# Mutating a minibinder against an AAA+ ATPase domain-containing protein

The target is an AAA+ ATPase domain-containing protein from Myxococcota.

Target sequence: MLARSSGLVVLCGPAGVGKTTVANVLGRHGAVTMLGDLRLPDELSAALHRAEHAVVAAVVRSGESLGLARRWQDMGIAHGLLERASLAVVTLRRLPRASPRTDAPDDILVVEVLEPGGVLRTSSLVEEVRALVATGLVTEEAARFNVPDYA

Starting binder, the first reference: MITFDADGETFVATKIDGVRTAEEDGETFVQLALTIVSKRDPDRPINVMLEIQVDKDGRPKSAVVIMNNYFKEAENLRISQ

Computed backbone of the complex, before any changes:
Amino acid sequence: MLARSSGLVVLCGPAGVGKTTVANVLGRHGAVTMLGDLRLPDELSAALHRAEHAVVAAVVRSGESLGLARRWQDMGIAHGLLERASLAVVTLRRLPRASPRTDAPDDILVVEVLEPGGVLRTSSLVEEVRALVATGLVTEEAARFNVPDYA
Amino acid sequence: MITFDADGETFVATKIDGVRTAEEDGETFVQLALTIVSKRDPDRPINVMLEIQVDKDGRPKSAVVIMNNYFKEAENLRISQ
Repeated sequence: MLARSSGLVVLCGPAGVGKTTVANVLGRHGAVTMLGDLRLPDELSAALHRAEHAVVAAVVRSGESLGLARRWQDMGIAHGLLERASLAVVTLRRLPRASPRTDAPDDILVVEVLEPGGVLRTSSLVEEVRALVATGLVTEEAARFNVPDYA
Repeated sequence: MITFDADGETFVATKIDGVRTAEEDGETFVQLALTIVSKRDPDRPINVMLEIQVDKDGRPKSAVVIMNNYFKEAENLRISQ
């Protein structure tokens, strides 16, 4: 994740992917403030204002990851606030390995990071999952369950 | 039969491809891999995850339909035998 003194990192993903653990790792700060699921405009504004001066991580369980900033603007969030808060979006999926291994975790964490300004830092979620299926690390069934539109 | 509304469309599940449960923050979720069709375009099946938050009695509290980079509230969720 981004190394910085302030900004909002939003985590998206199904229940059980380990969003809080990843946020702590990606934040790289002992002072990262974790907020719960942000749903209402007042909650969004408060998180963004905090993010102007601190590193804040928050969970969003609904919405579109690529269009999140636009959706928040449609809800009334000021464009300037979004810029000052340096919004980044992290999308997570967890896929079981096709073959169990004793020297590796039972599943693979797939991460997509959209940096402030809307530029992907990583490959897209779909591109990563397609590669995992192509190399045989995960089954097509597991991919379809966890990333339904990967194909 | 599973049906729900999202983005102003009504969807019908034509197949349940898998089911599991997940826990997060003391809450229980039922996650369904579904093949669905929109009533507007019944010949174009798509694959989604329907994630249903359930209460202690197993009743739905809320639901989200999930695609790769798209999460949308599912409203008027109906599950019938």

All structures and changes in binding described here come from computation, not measurement.

## N68G+N69D

What happens when neighbouring asparagines in a binder loop become glycine and aspartate?

Prediction: The modelled interface is about as good as before, and the reference stays. G68 keeps the backbone hydrogen bond to target R93 but gives up V126 and D149. D69 still bonds to target S65 and gains L66, though it sits near the like-charged E112. Binder E51 also loses its salt bridge to target R61.

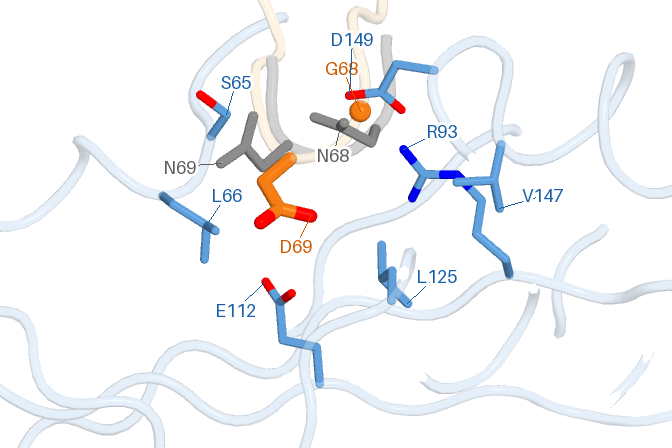
N68G+N69D near target S65, R93 and D149, with old side chains gray, new ones orange and target residues blue. Throughout, dashed lines are the polar contacts of just the one model drawn; the text counts only contacts that most of the models share.

## D17E+F71Q

How does the binder fare with a longer acid in strand 2 and an amide replacing a ring in strand 6?

Prediction: This mutant comes out ahead and becomes the reference. F71 lay against target G13, S62, G63 and R93. Q71 keeps the backbone pairing with G63 and adds a hydrogen bond to the backbone of R61. Position 17 has no lasting target contact either way, so Q71 is the likelier cause, though the mutations are not tested apart.

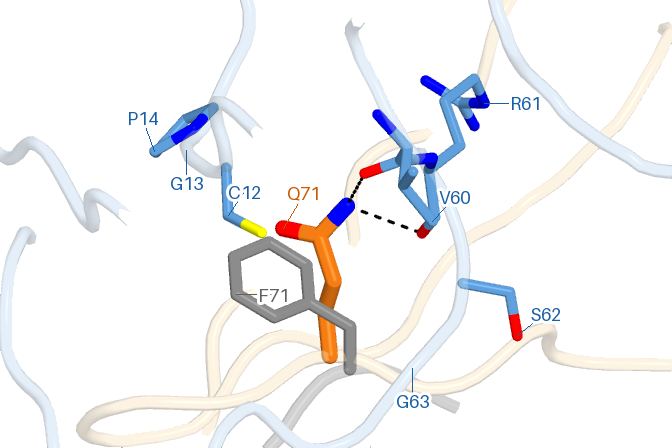
F71Q beside target G13, R61, S62 and G63.

## M49Q

What if the methionine in binder strand 4 becomes glutamine?

Prediction: Affinity is expected to decrease. M49 rests against target P14 and F145, while Q49 trades that packing for a hydrogen bond to the F145 backbone. A polar tip is probably a poor match for these nonpolar rings.

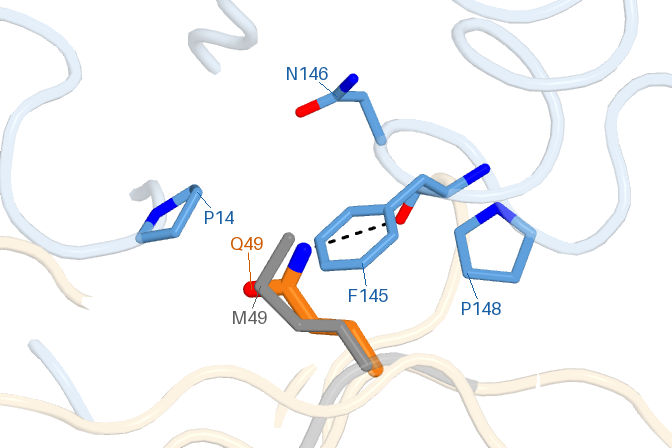
M49Q with target P14 and F145.

## E73T

What does threonine do in place of this strand 6 glutamate?

Prediction: The mutation is harmless in the model, but is not kept. E73 only grazes target R39 and S62, and T73 makes no lasting contact, so there seems little to lose.

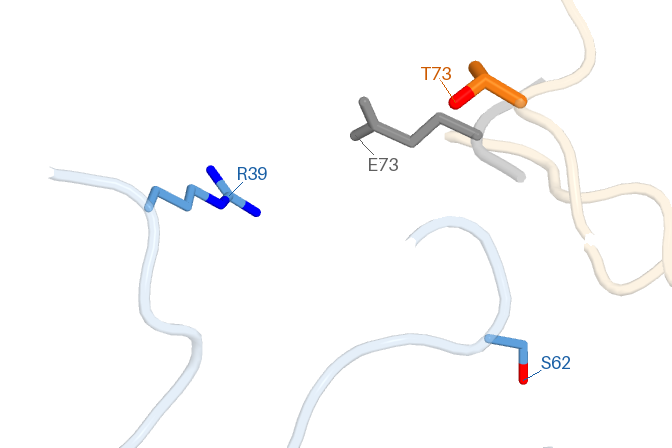
E73T near target R39 and S62.

## E51L

How does leucine compare with glutamate at this strand 4 position?

Prediction: The modelled interface deteriorates. E51 touches target P14 and A15, hydrogen-bonds to the A15 backbone and forms a salt bridge with R61. L51 can make neither polar interaction and meets S62 instead. The binder shifts, and its R20, E24 and Q31 lose hydrogen bonds to target N146, G16 and A15, suggesting that E51 helps hold it in place.

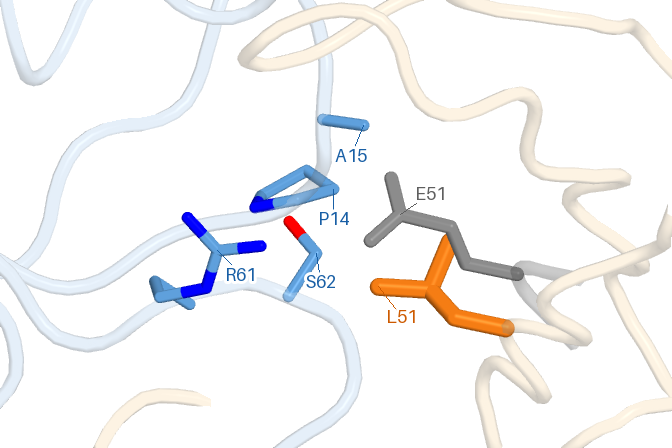
E51L among target P14, A15, R61 and S62.

## Q71Y

What follows from putting tyrosine at binder position 71?

Prediction: The mutant falls behind the reference. Y71 contacts target C12, G13 and S62, bonds to G13 and R93, and keeps the G63 pairing, but loses glutamine's bond to the R61 backbone. That bond may matter more than the added packing.

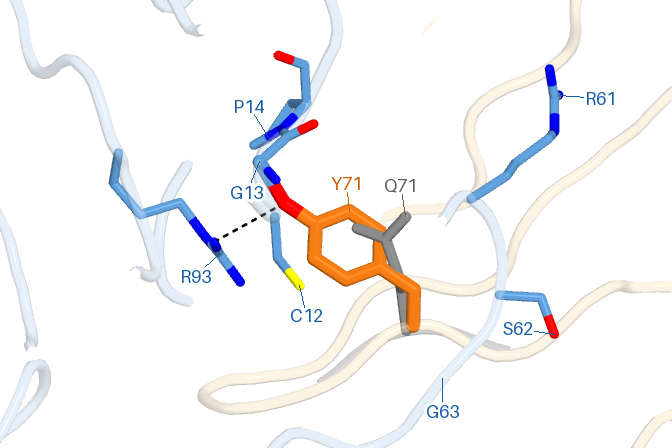
Q71Y with target C12, G13, R61 and R93.

## E51G+Y70H

What if binder E51 becomes glycine while loop residue Y70 becomes histidine?

Prediction: The predicted loss is large. Glycine has no side chain to reach target P14, A15 or R61, and histidine alters the ring that lay against E64. The mutant cannot be placed reliably, so its contacts are unknown and the blame cannot be divided.

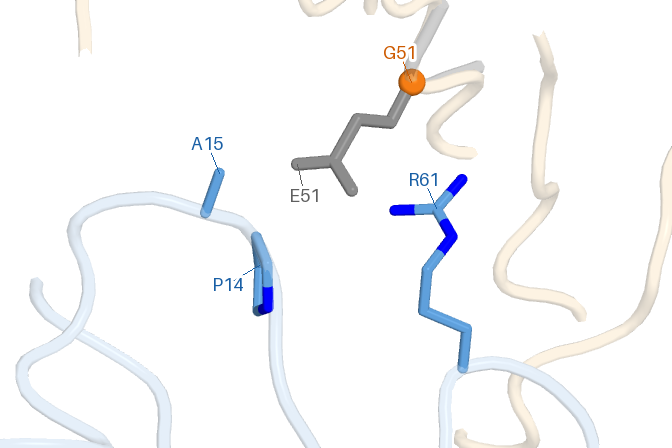
E51G, overlaid on the reference pose, near target P14, A15 and R61.

## M49F+E51Y

How do aromatic rings fare at these nearby strand 4 positions?

Prediction: The mutant comes out far behind, with no trustworthy binding pose. M49 and E51 both touch target P14, so rings here might crowd it. E51's charge is also gone, and neither mutation can be singled out.

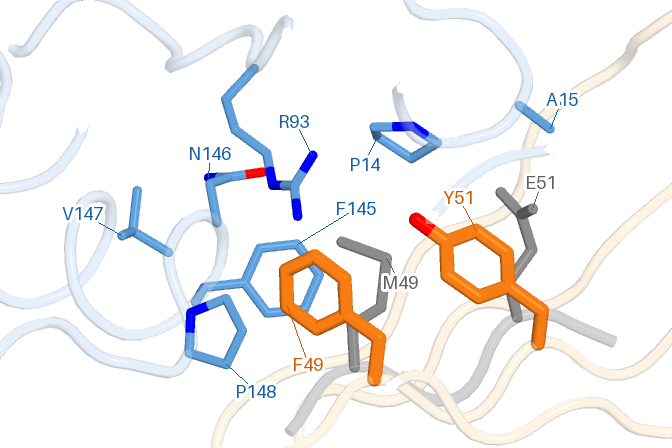
M49F+E51Y near target P14, A15 and F145.

## E51V

What is the effect of valine at binder position 51?

Prediction: Computed affinity decreases sharply. V51 only brushes target P14 and A15, despite a new hydrogen bond elsewhere between binder N69 and target E112. As with leucine, the likely problem is the missing carboxylate, and valine also has less reach.

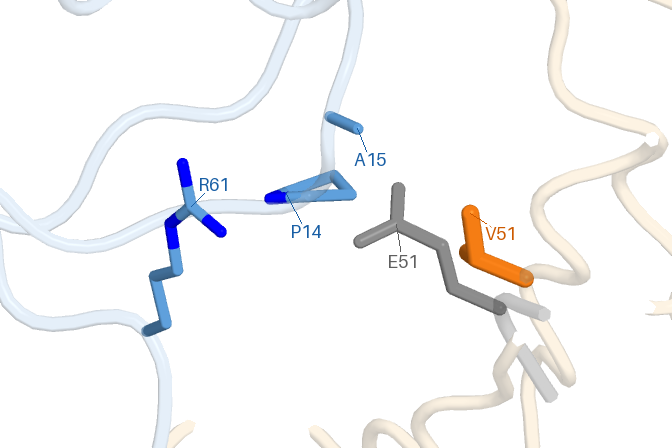
E51V facing target P14, A15 and R61.

## M67G

What happens when this binder loop methionine is cut back to glycine?

Prediction: The modelled interface improves, making this the new reference. Both residues hydrogen-bond to target R93 through the backbone, so the contacts do not explain the gain. Glycine may let the loop settle more easily.

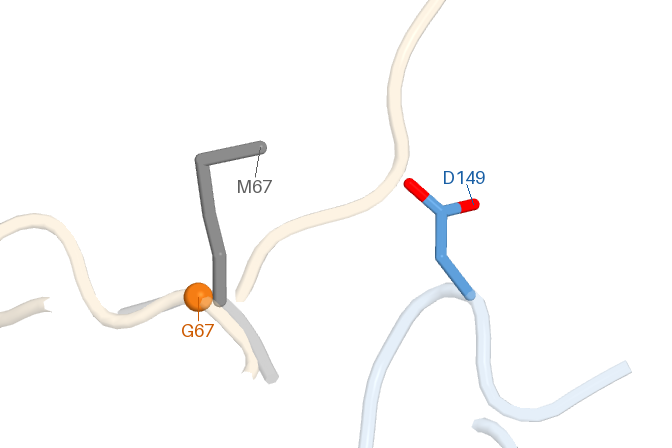
M67G with target D149.

## Q71S

How does a shorter polar side chain do at binder position 71?

Prediction: The mutation is harmful in the model. In the current reference, Q71 bonds to the backbones of target G13, R61 and G63. S71 keeps a bond to G63 and turns to E64, apparently too short to reach G13 and R61. Binder N69 also loses its backbone pairing with target S65.

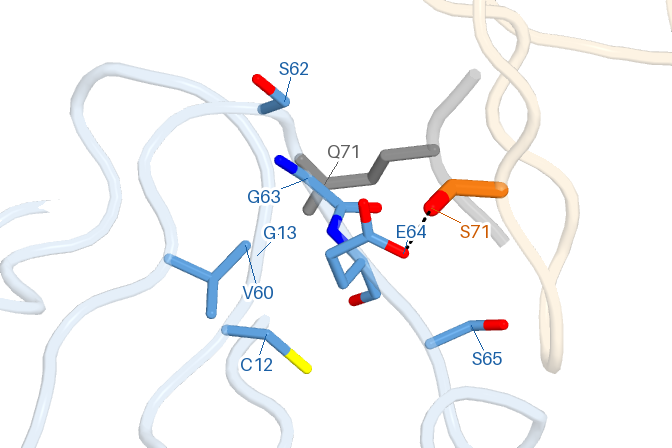
Q71S near target G13, G63 and E64.

## A22Q+A33L

What comes of enlarging the alanines in binder strands 2 and 3?

Prediction: The result is a predicted loss. Q22 touches target A15 as alanine did, and L33 extends from F145 to R144 and P148, while binder Q31 loses contact with F145. Crowding is possible, but the contacts give no clear cause and implicate neither mutation alone.

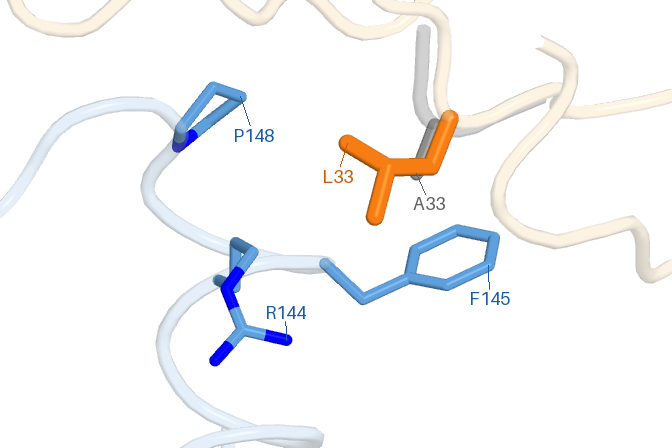
A33L beside target R144, F145 and P148.

## N47S

What if this strand 4 asparagine shrinks to serine?

Prediction: Expected affinity is essentially unchanged, and the reference stands. N47 touches target P148 and hydrogen-bonds to D149, whereas S47 keeps only P148. The D149 bonds appear dispensable.

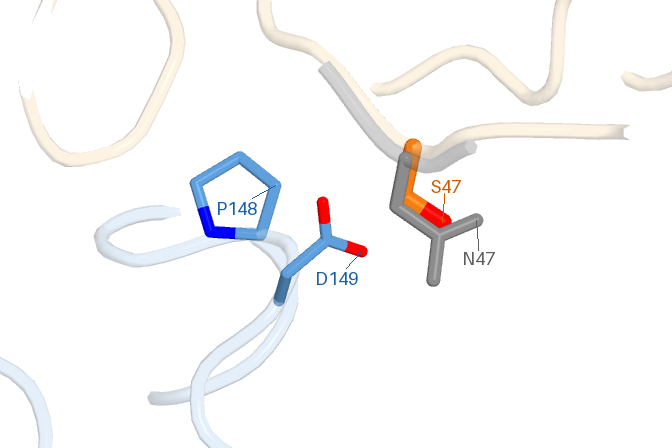
N47S with target P148 and D149.

## V48I

What does an extra methyl group do at this strand 4 position?

Prediction: The mutant finishes level with the reference and is not adopted. Valine and isoleucine both only skim target P148, which probably leaves the added carbon little to do.

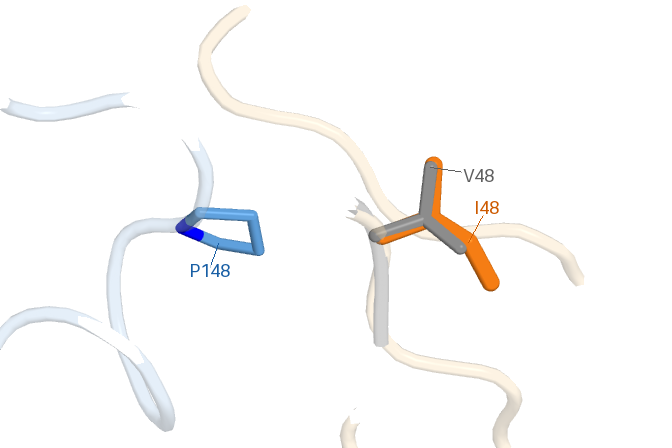
V48I near target P148.

## F29K+Q71T

How do lysine in binder strand 3 and threonine in strand 6 fare together?

Prediction: Computed affinity decreases. K29 keeps phenylalanine's contact with target A15 and bonds to S62, but brings a positive charge near R61. T71 lies against target G63 and S65 without glutamine's hydrogen bonds. Either mutation could be responsible.

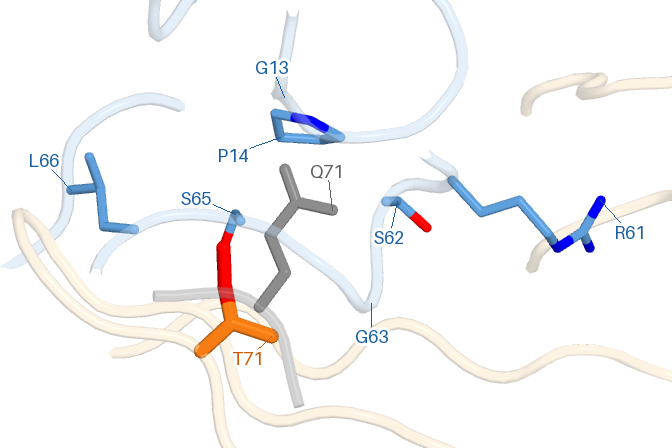
Q71T among target G13, R61, G63 and S65.

## M49K

What happens with lysine at binder position 49?

Prediction: The modelled interface deteriorates badly. K49 still meets target F145 but, like glutamine, loses P14, and binder R20 loses its hydrogen bond to target N146. A charge probably suits this nonpolar patch even less than an amide does.

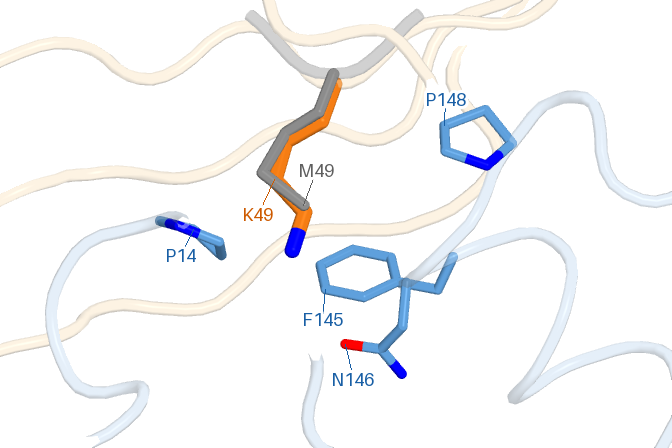
M49K near target P14, F145 and N146.

## E73D

What if the acid at binder position 73 is shortened?

Prediction: The mutation is predicted to be harmless, and is not carried forward. D73 makes a backbone hydrogen bond to target S62, which E73 hardly reaches, with no evident benefit.

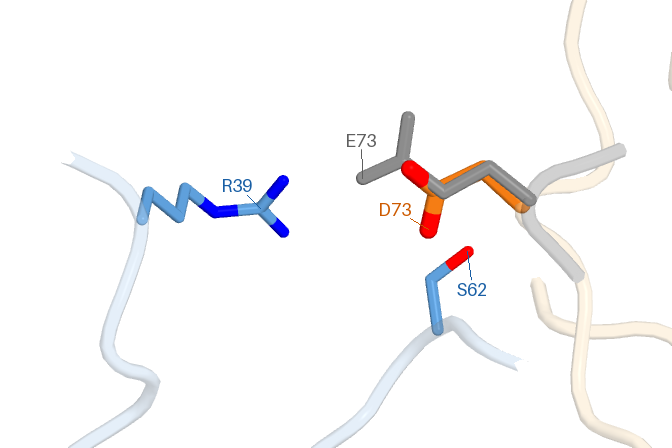
E73D with target R39 and S62.

## N68K

How does lysine fare at binder loop position 68?

Prediction: Expected affinity increases, and this mutant becomes the reference. By now N68 touches target V147 and P148 and bonds to the backbones of P148 and D149. K68 instead lies along V126 and D149, where its long, positive side chain may suit a nonpolar neighbour and an acidic one. Binder A63 and E73 also gain a backbone hydrogen bond and a salt bridge, respectively, with target R61, so the benefit may be partly indirect.

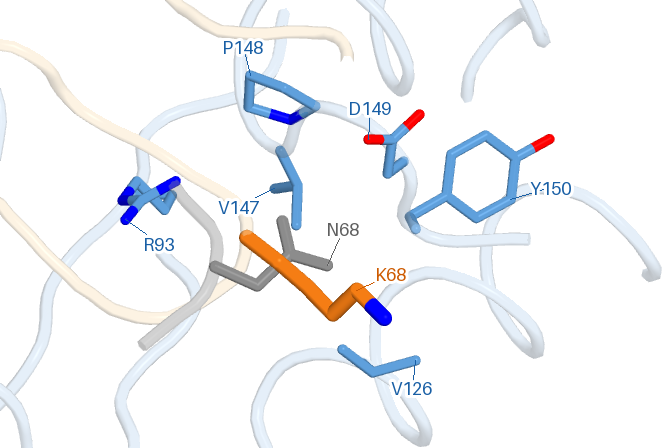
N68K near target V126, P148 and D149.

## D17E+M67G+N68K+F71Q

The best design carries these mutations and comes out far ahead of the start in the prediction, with a confidently modelled interface.

Final sequence: MITFDADGETFVATKIEGVRTAEEDGETFVQLALTIVSKRDPDRPINVMLEIQVDKDGRPKSAVVIGKNYQKEAENLRISQ

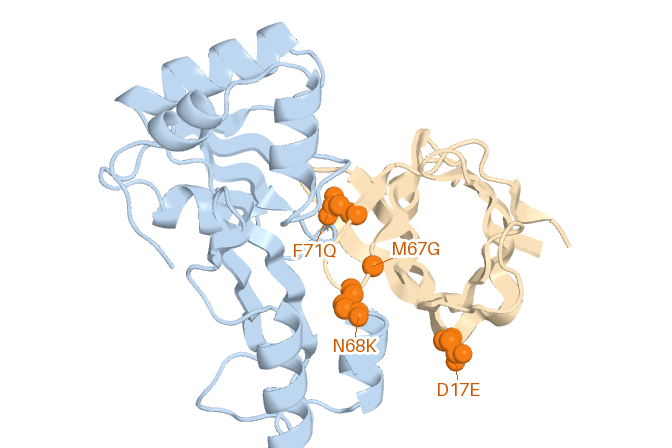
The final complex, with the target pale blue, the binder pale orange and side chains that differ from the start as orange spheres.

## What does this target want from a binder?

The predictions favor methionine at binder position 49, lying across target P14 and F145, and glutamate at 51, bonded to the A15 backbone. E51's salt bridge with R61 seems less important, since the final design lacks it. At 71 they favor glutamine, whose slender amide ends up bonding to the target backbone at G13, V60 and R61. In the preceding loop they favor glycine at 67 and lysine at 68.

Binder R20, E24 and Q31 supply hydrogen bonds to target N146, G16 and A15, though they are never mutated. Positions 47, 48 and 73 tolerate the modest changes tried.

The predictions argue against glutamine or lysine at 49, nonpolar replacements at 51, and tyrosine or serine at 71. Enlarging A22 and A33 together is also disfavored: touching more of this target does not by itself raise predicted affinity.